# A Nanobody Interface on the SAM-like Domain of a Phage Integrase

The target was the phage integrase N-terminal SAM-like domain-containing protein from Lactobacillales, and the binder was a nanobody. Residues are numbered sequentially along each chain shown.

Target sequence: MQLEQLVKEYLLELKLENYSKRTIETYRQHINKFISFYKEEIDTDLDIDNISKIHYKLFISQLLDNSLRATYINAILKSNKALWNYLVLERVLKTSPMDSIKLLKEDKQTLTTFKQGNKEYVKCLENGHLFRC

Starting nanobody sequence: QVQLVESGGGLVQAGGSLRLSCAASESTSSIEFMGWFRQAPGPEREFVATIIWDNGETYYRNSVKGRFTISRDNAKNTVYLQMNNMKPEDTAVYYCAAFLQGPSDGVIVSSYWGQGTQVTVSS

Folding the sequences together gives this model.
Amino acid sequence: MQLEQLVKEYLLELKLENYSKRTIETYRQHINKFISFYKEEIDTDLDIDNISKIHYKLFISQLLDNSLRATYINAILKSNKALWNYLVLERVLKTSPMDSIKLLKEDKQTLTTFKQGNKEYVKCLENGHLFRC
Amino acid sequence: QVQLVESGGGLVQAGGSLRLSCAASESTSSIEFMGWFRQAPGPEREFVATIIWDNGETYYRNSVKGRFTISRDNAKNTVYLQMNNMKPEDTAVYYCAAFLQGPSDGVIVSSYWGQGTQVTVSS
């Protein structure tokens, strides 16, 4: 079975489950990043029986070499995990090639507090971004 | 800082064999896996084979399965590629690579590459 056809079926399933167009496009883009990597670096034959954990480890290495941030890499990985979990649930595969793939550690620090009205909130710093913990 | 030194490239007749070696300059405690990649004139660098350093699990490009064997010697920090029944399409510069796990939970943080060794298969 070819991964590209199965991705089309998965994205149609998301549409039938009433996911937004934006969400579906985000998943498509994230999954297509892996497909492009695989075709360029691994093999032009995308038979799902040949896709294993090593290919995702190599993919993560490429994303890091391109200086992508951990939060963005993790978003890409989460979309890909959702695809493979769907294929396992549909009994296309017995196991996901991503079962042992861990998300990257994201750097964060609790740095400051801030006020909004009369309430005080805690801020964290993660990969150069401030946010409410 | 991992330095990788490849050896064993050269000229071979179609159907012949070569064995590549790649020695890493440092202890392998942070290496998660090592592998061989190749680049022929024109195409991008492509995956050939990898080996997980801890447990010896191997992965191959489909076109080399049954012909090529990757192995390791953890004591020597060395990975090998035995290439049998070689074909003209195997002609390429072969690169050794090491993929390092950072201090955090099996995250790949960097890759290190050798200088490459030419392999030429004459018909």

Both the structures and the binding outcomes described here were computed from modeled complexes of the two proteins; none was measured.

## The Phe33 Region and Its Neighbors

The first variant combined Phe33Tyr in CDR1 with Phe99Val and Ser111Thr in CDR3. Its predicted outcome for engagement of the target was a large loss. In the starting design, Phe33 lay against target Ile54, Lys57 and Leu58, Phe99 against target Leu58 and Ser61, and Ser111 hydrogen-bonded to target Asp65. The variant gave no placement reliable enough to show what replaced these contacts. Less aromatic surface at position 99 may have contributed, but the three effects could not be separated. The starting design remained the running best.

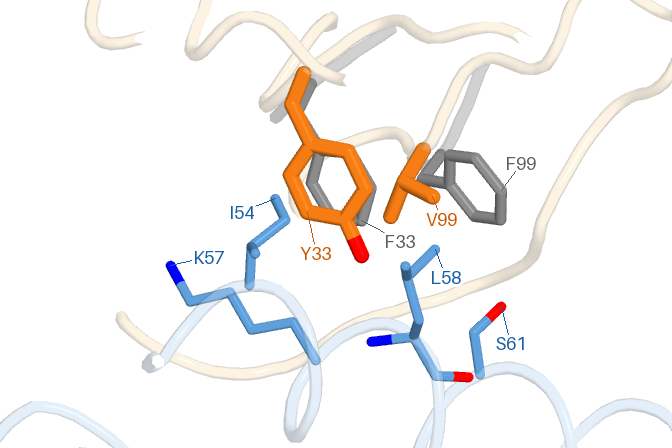
Close-up of Phe33Tyr and Phe99Val, with the old side chains in gray, the new ones in orange and target residues Ile54, Lys57, Leu58 and Ser61 in blue. Each close-up shows one of several predicted models, with close polar atoms joined by dashes; a bond that most other predictions lack is treated as absent in the text.

The next variant joined Phe33His to two CDR2 substitutions, Thr50Trp and Tyr59His. With these in place, binding was expected to decrease greatly relative to the running best. Thr50 had touched target Ile54, and Tyr59 had covered target Ser52 and Ile54. No trustworthy pose was obtained for the new side chains. The more polar histidine probably suited the greasy contacts of Phe33 less well. The starting design was kept.

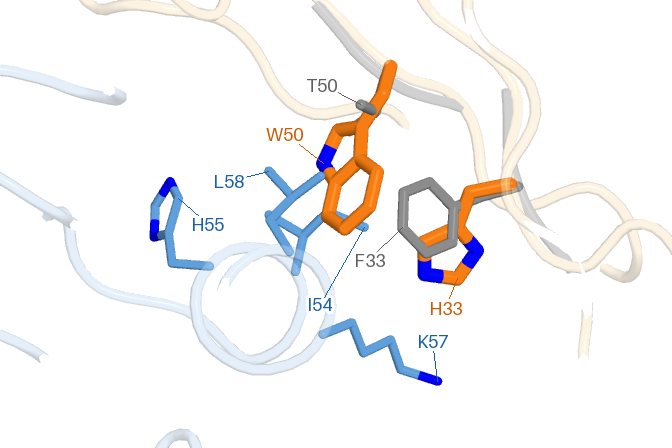
Close-up of Phe33His and Thr50Trp, laid onto the earlier design's pose, with target residues Ile54, His55, Lys57 and Leu58.

Phe33Tyr + Thr50Tyr + Ser111Asn altered CDR1, CDR2 and CDR3 together. The interface was predicted to be far worse than that of the running best. The starting contacts at stake were those of Phe33 with target Ile54, Lys57 and Leu58, of Thr50 with target Ile54, and of Ser111 with target Asp65. Their fate was unclear because the modeled arrangement was uncertain, and the contacts offered no explanation for the loss. The running best did not change.

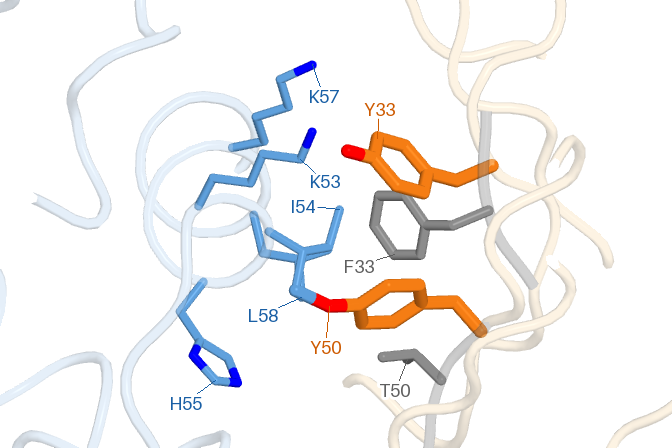
Close-up of Phe33Tyr and Thr50Tyr, with target residues Lys53, Ile54, His55, Lys57 and Leu58.

## CDR2 and the Far Side of CDR3

Ile52Leu in CDR2 was combined with Ile108Leu and Val109Leu in CDR3. The predicted outcome for engagement of the target was essentially no change. Ile52 had only grazed target Ile54, and Leu52 made similarly light contact with target Lys53 and Ile54. Leu108 exchanged the packing of Ile108 on target Ser61 for a slight touch on target Leu64, while Leu109 lost a marginal contact with Leu64. The similar hydrophobic character of these side chains may explain the small effect. The variant was not carried forward.

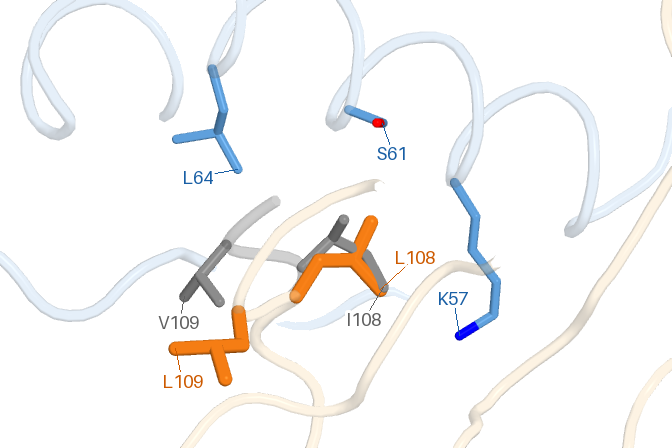
Close-up of Ile108Leu and Val109Leu, with target residues Lys57, Ser61 and Leu64.

Phe33Glu + Phe99Leu then changed two aromatic positions, one in CDR1 and one in CDR3. Binding was expected to decrease greatly relative to the running best. Both phenylalanines had packed on target Leu58, with Phe33 also reaching target Ile54 and Lys57 and Phe99 reaching target Ser61. The variant's own contacts could not be read with confidence. A charged glutamate was probably a poor substitute for phenylalanine beside Ile54 and Leu58. The starting design still stood.

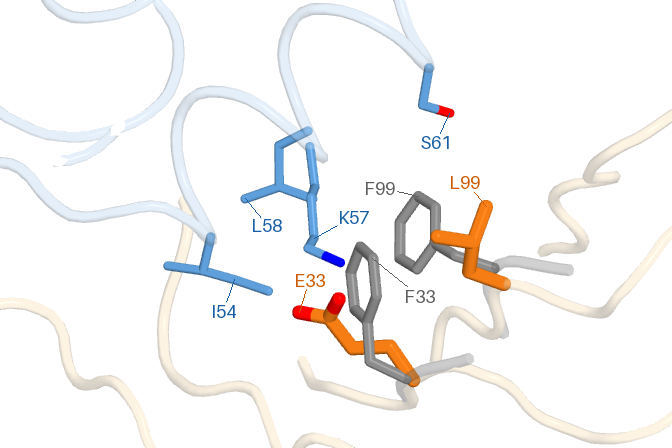
Close-up of Phe33Glu and Phe99Leu, laid onto the earlier design's pose, with target residues Ile54, Lys57, Leu58 and Ser61.

The following variant carried Glu32Tyr in CDR1, Thr50Val in CDR2 and Ile108Tyr in CDR3. Its interface was likely worse than that of the running best. Glu32 had formed a salt bridge with target Lys57, Thr50 had packed on target Ile54, and Ile108 on target Ser61. The new positions were not modeled reliably. Tyrosine cannot replace glutamate's negative charge, which plausibly accounts for part of the predicted loss. The substitutions were set aside.

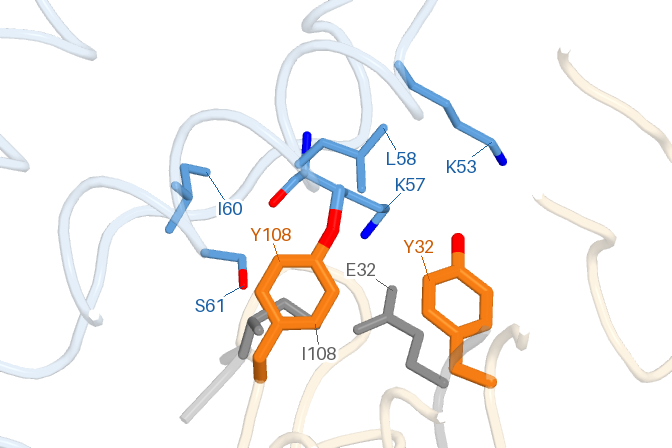
Close-up of Ile108Tyr and Glu32Tyr, with target residues Lys53, Lys57, Leu58, Ile60 and Ser61.

Trp53Leu + Asn55Asp + Val109Ile paired two CDR2 substitutions with one in CDR3. The predicted outcome for engagement of the target was an improvement. Neither CDR2 position had a stable target contact before or after the change. Val109 had merely brushed target Leu64, whereas Ile109 packed on target Gly128 and its backbone hydrogen-bonded to target His129. These new contacts may have helped, although the share of each substitution remained unresolved. All three were carried forward in the new running best.

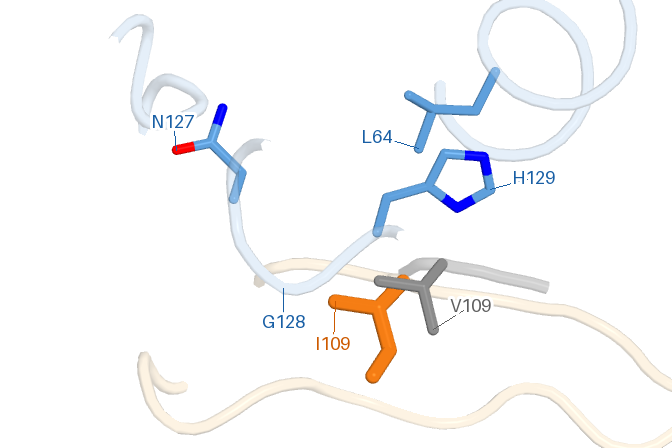
Close-up of Val109Ile, with target residues Leu64, Asn127, Gly128 and His129.

## The CDR3 Loop and the Edge of CDR2

Three consecutive CDR3 residues changed in Gly106Glu + Val107Asn + Ile108Gln. Binding was expected to decrease relative to the running best. Glu106 gained a salt bridge with target Lys102, Asn107 packed on target Lys102 and Leu104, and binder Asp105 hydrogen-bonded to the backbone of target Lys105. Ile108, however, had packed on target Lys57, and Gln108 made only glancing contacts, including with target Leu64 and Leu104. The polar replacements at 107 and 108 may have outweighed the added charge pairing. The previous design was retained.

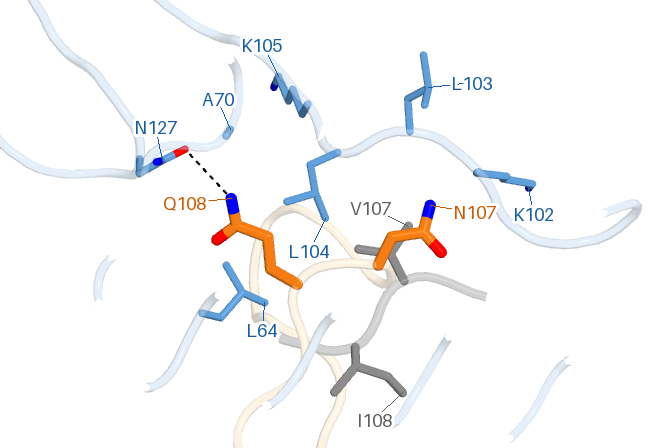
Close-up of Val107Asn and Ile108Gln, with target residues Leu64, Ala70, Lys102, Leu103, Leu104, Lys105 and Asn127.

Ser104Pro + Ile108Ala also lay in CDR3. The interface was likely worse than that of the running best. Ser104 had no lasting target contact, and Pro104 gained only a light one with target Lys102. Ile108 had packed on target Lys57, a contact that Ala108 did not keep. Alanine's smaller side chain probably contributed to the predicted loss. Neither substitution was retained.

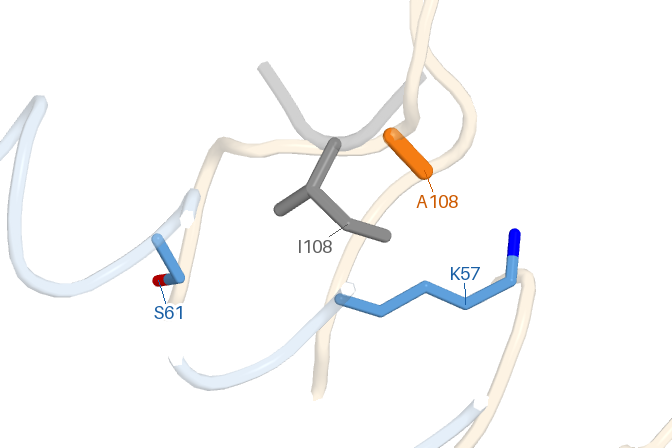
Close-up of Ile108Ala, with target residues Lys57 and Ser61.

Tyr59Pro in CDR2 was joined to Gln101Lys and Gly102Tyr in CDR3. The predicted outcome for engagement of the target was an improvement. Pro59 preserved the packing on target Ser52 and Ile54, Lys101 made no stable contact, and Tyr102 gained packing on target Arg132 and Cys133. The pose also shifted: framework Phe47 moved from target Leu58 to Ile54 and His55, Ile52 gained target Lys53, Phe33 lost target Lys57, and framework Phe37 lost target Leu58. Tyr102 may have helped by adding contact surface, but the shift prevented firm attribution. This variant became the running best.

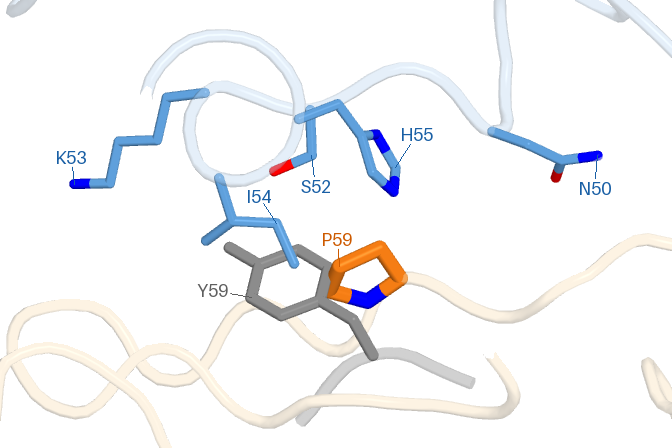
Close-up of Tyr59Pro, with target residues Asn50, Ser52, Lys53, Ile54 and His55.

## Hydrophobic Positions across the Three Loops

Phe33Leu + Ile52Val + Ile108Val trimmed hydrophobic side chains in CDR1, CDR2 and CDR3. Binding was expected to decrease greatly relative to the running best. Phe33 had packed on target Ile54 and Leu58, Ile52 on target Lys53 and Ile54, and Ile108 on target Leu64 and Leu104. No dependable pose showed how the smaller side chains sat. Reduced hydrophobic surface was a plausible cause, but no single substitution could be blamed. The running best was unchanged.

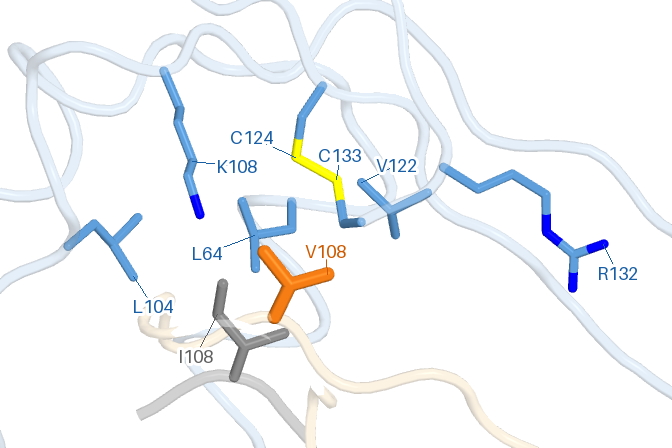
Close-up of Ile108Val, with the main target residues Leu64 and Leu104.

Phe33Ala in CDR1 was then combined with Phe99Leu and Tyr102Trp in CDR3. The interface was likely about equal to that of the running best. Ala33 kept target Ile54 but lost Leu58, Leu99 kept Leu58 and gained Ile54, and Trp102 lost the packing on target Arg132 and Cys133. In the shifted pose, Phe47 and Thr50 both lost target Ile54, while binder Glu44 no longer sat near the like-charged target Glu41. The contacts gained by Leu99 may have offset some of these losses. The variant was not adopted.

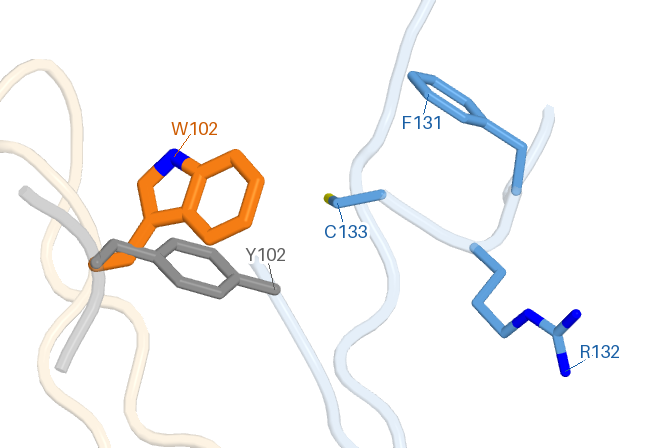
Close-up of Tyr102Trp, with target residues Phe131, Arg132 and Cys133.

## The Acidic Stretch of CDR2

Asp54Tyr in CDR2 accompanied Ile109Thr in CDR3. The predicted outcome for engagement of the target was a loss. Asp54 had formed a salt bridge with target Lys53, and Ile109 had packed on target Lys57; neither replacement made a stable contact. The pose shifted, and binder Glu57 gained a salt bridge with Lys53, but Phe47 lost target Ile54 and Val107 lost target Ile60. The more polar threonine may have packed less favorably than isoleucine. The earlier design was kept.

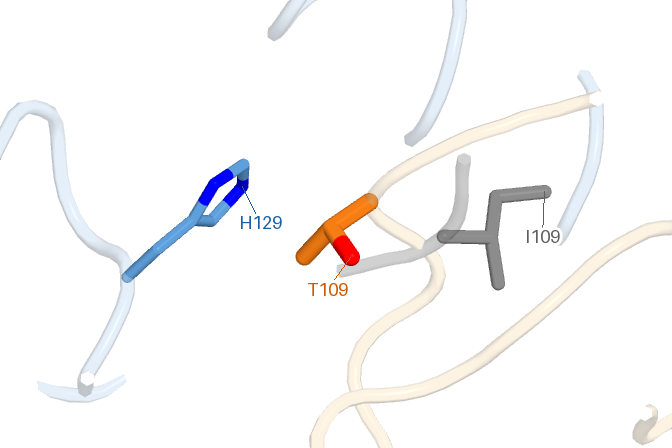
Close-up of Ile109Thr, with the old binder laid onto the new pose and target residue His129.

Asp55Gly in CDR2 was paired with Ser110Ala in CDR3. Binding was expected to decrease greatly relative to the running best. Asp55 had by then formed a salt bridge with target Lys53, which Gly55 could not maintain. Ala110 gained packing on target Tyr121, but the shifted pose cost Phe47 its contact with target Ile54, Ile52 its contact with Lys53, and Val107 its contact with Ile60. Removal of the negative charge at position 55 probably contributed. Asp55 and Ser110 were retained.

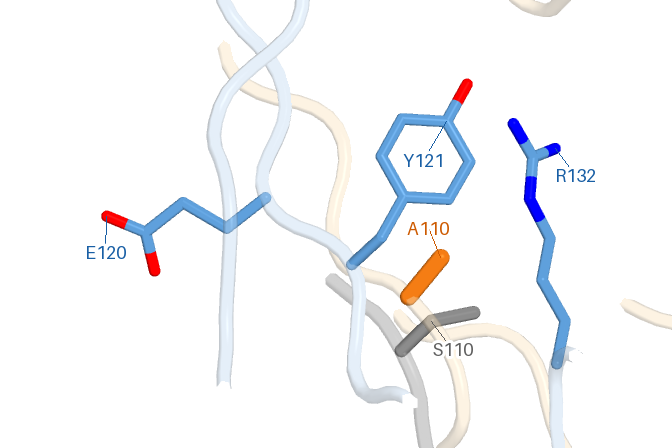
Close-up of Ser110Ala, with target residues Glu120, Tyr121 and Arg132.

Ser30Asp in CDR1 was combined with Ile52Val in CDR2. The interface was likely better than that of the running best. Position 30 had no stable target contact before or after substitution. Val52 kept the packing on target Lys53 but lost Ile54, and Thr50 also lost Ile54. Elsewhere, Glu57 gained a salt bridge with Lys53, which may have compensated for the reduced packing. Both substitutions entered the new running best.

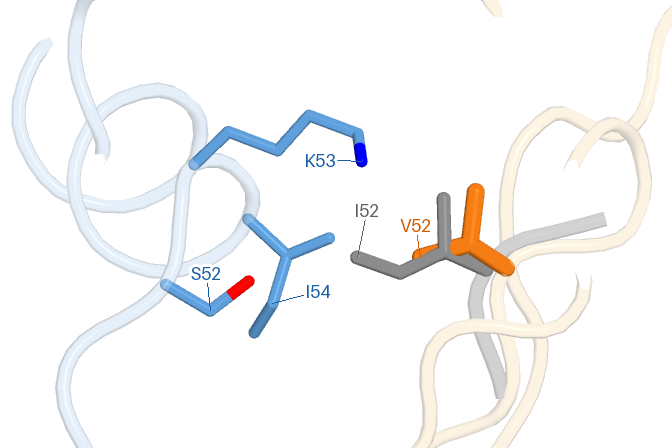
Close-up of Ile52Val, with target residues Ser52, Lys53 and Ile54.

## Glu32, Phe33 and Their Partners

Glu32Trp, Glu57Gln and Ile109Trp changed CDR1, CDR2 and CDR3 together. The predicted outcome for engagement of the target was a large loss. Glu32 had paired with target Lys57, Glu57 had paired with target Lys53 and hydrogen-bonded to target Ser52, and Ile109 had packed on target Lys57, Leu58 and Ser61. The replacement contacts could not be modeled with confidence. Loss of two negative charges opposite lysines was a likely contributor. The running best was preserved.

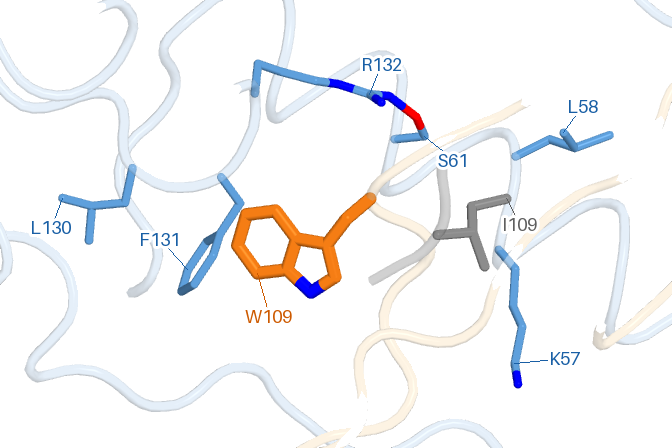
Close-up of Ile109Trp, laid onto the earlier design's pose, with target residues Lys57, Leu58, Ser61, Leu130, Phe131 and Arg132.

Phe33Tyr in CDR1 was finally tested with Tyr102Trp in CDR3. Binding was expected to decrease greatly relative to the running best. Phe33 had packed on target Ile54 and Leu58, whereas Tyr102 no longer had a stable target contact. The variant's pose was too uncertain to show what changed. Tyrosine's added polarity may have been unfavorable at position 33, although the pair was not separated. Neither substitution was carried forward.

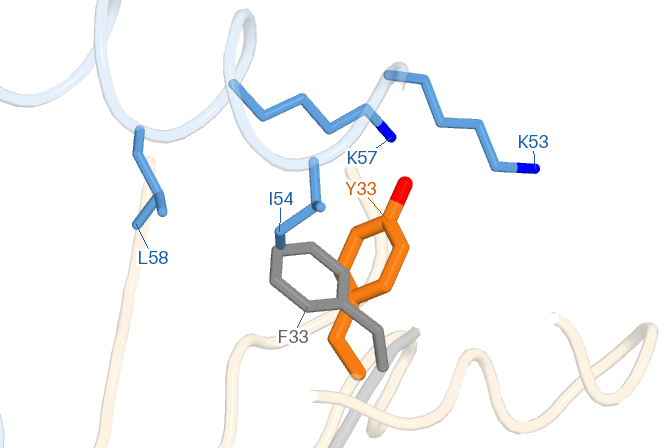
Close-up of Phe33Tyr, with target residues Lys53, Ile54, Lys57 and Leu58.

## The Final Complex

The overall best design was therefore the one carrying Ser30Asp + Ile52Val, added to the substitutions retained earlier. It was predicted to bind far better than the starting design, and its modeled interface was confident.

Final nanobody sequence: QVQLVESGGGLVQAGGSLRLSCAASESTSDIEFMGWFRQAPGPEREFVATIVLDDGETPYRNSVKGRFTISRDNAKNTVYLQMNNMKPEDTAVYYCAAFLKYPSDGVIISSYWGQGTQVTVSS

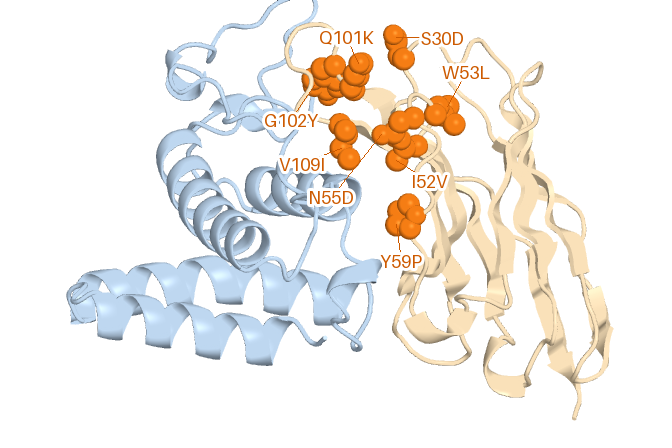
The whole final complex, with the target in pale blue, the binder in pale orange and the side chains that differ from the start as orange spheres.

## What This Target Wants from a Binder

The predictions favored acidic side chains opposite the target's lysines: binder Glu32 facing Lys57, and Asp55 and Glu57 facing Lys53. Variants that removed these charges were all predicted to lose binding, though always alongside other substitutions.

Between the lysines, target Ile54 and Leu58 favored hydrophobic partners. Phe33 was the safest choice in CDR1: tyrosine, histidine, glutamate and leucine all appeared in large predicted losses. Alanine was tolerated in one combination, so phenylalanine was not strictly required. Phe99 also suited Leu58, with leucine a possible alternative.

In CDR3, the predictions favored aliphatic residues at 107, 108 and 109, near target Leu104, Leu64 and Lys57. Leucine at 108 was roughly neutral in combination; tyrosine, glutamine, alanine and valine there accompanied losses. At 109, isoleucine was favored, while threonine and tryptophan were best avoided. In CDR2, Val52 and Pro59 were compatible with improvement, but neither was isolated.

Framework residues Arg61, Asn62 and Lys65 also contacted target Asp43, Asp45 and Asn50 in the final model. They were never varied, so keeping them is a cautious choice, not a tested rule.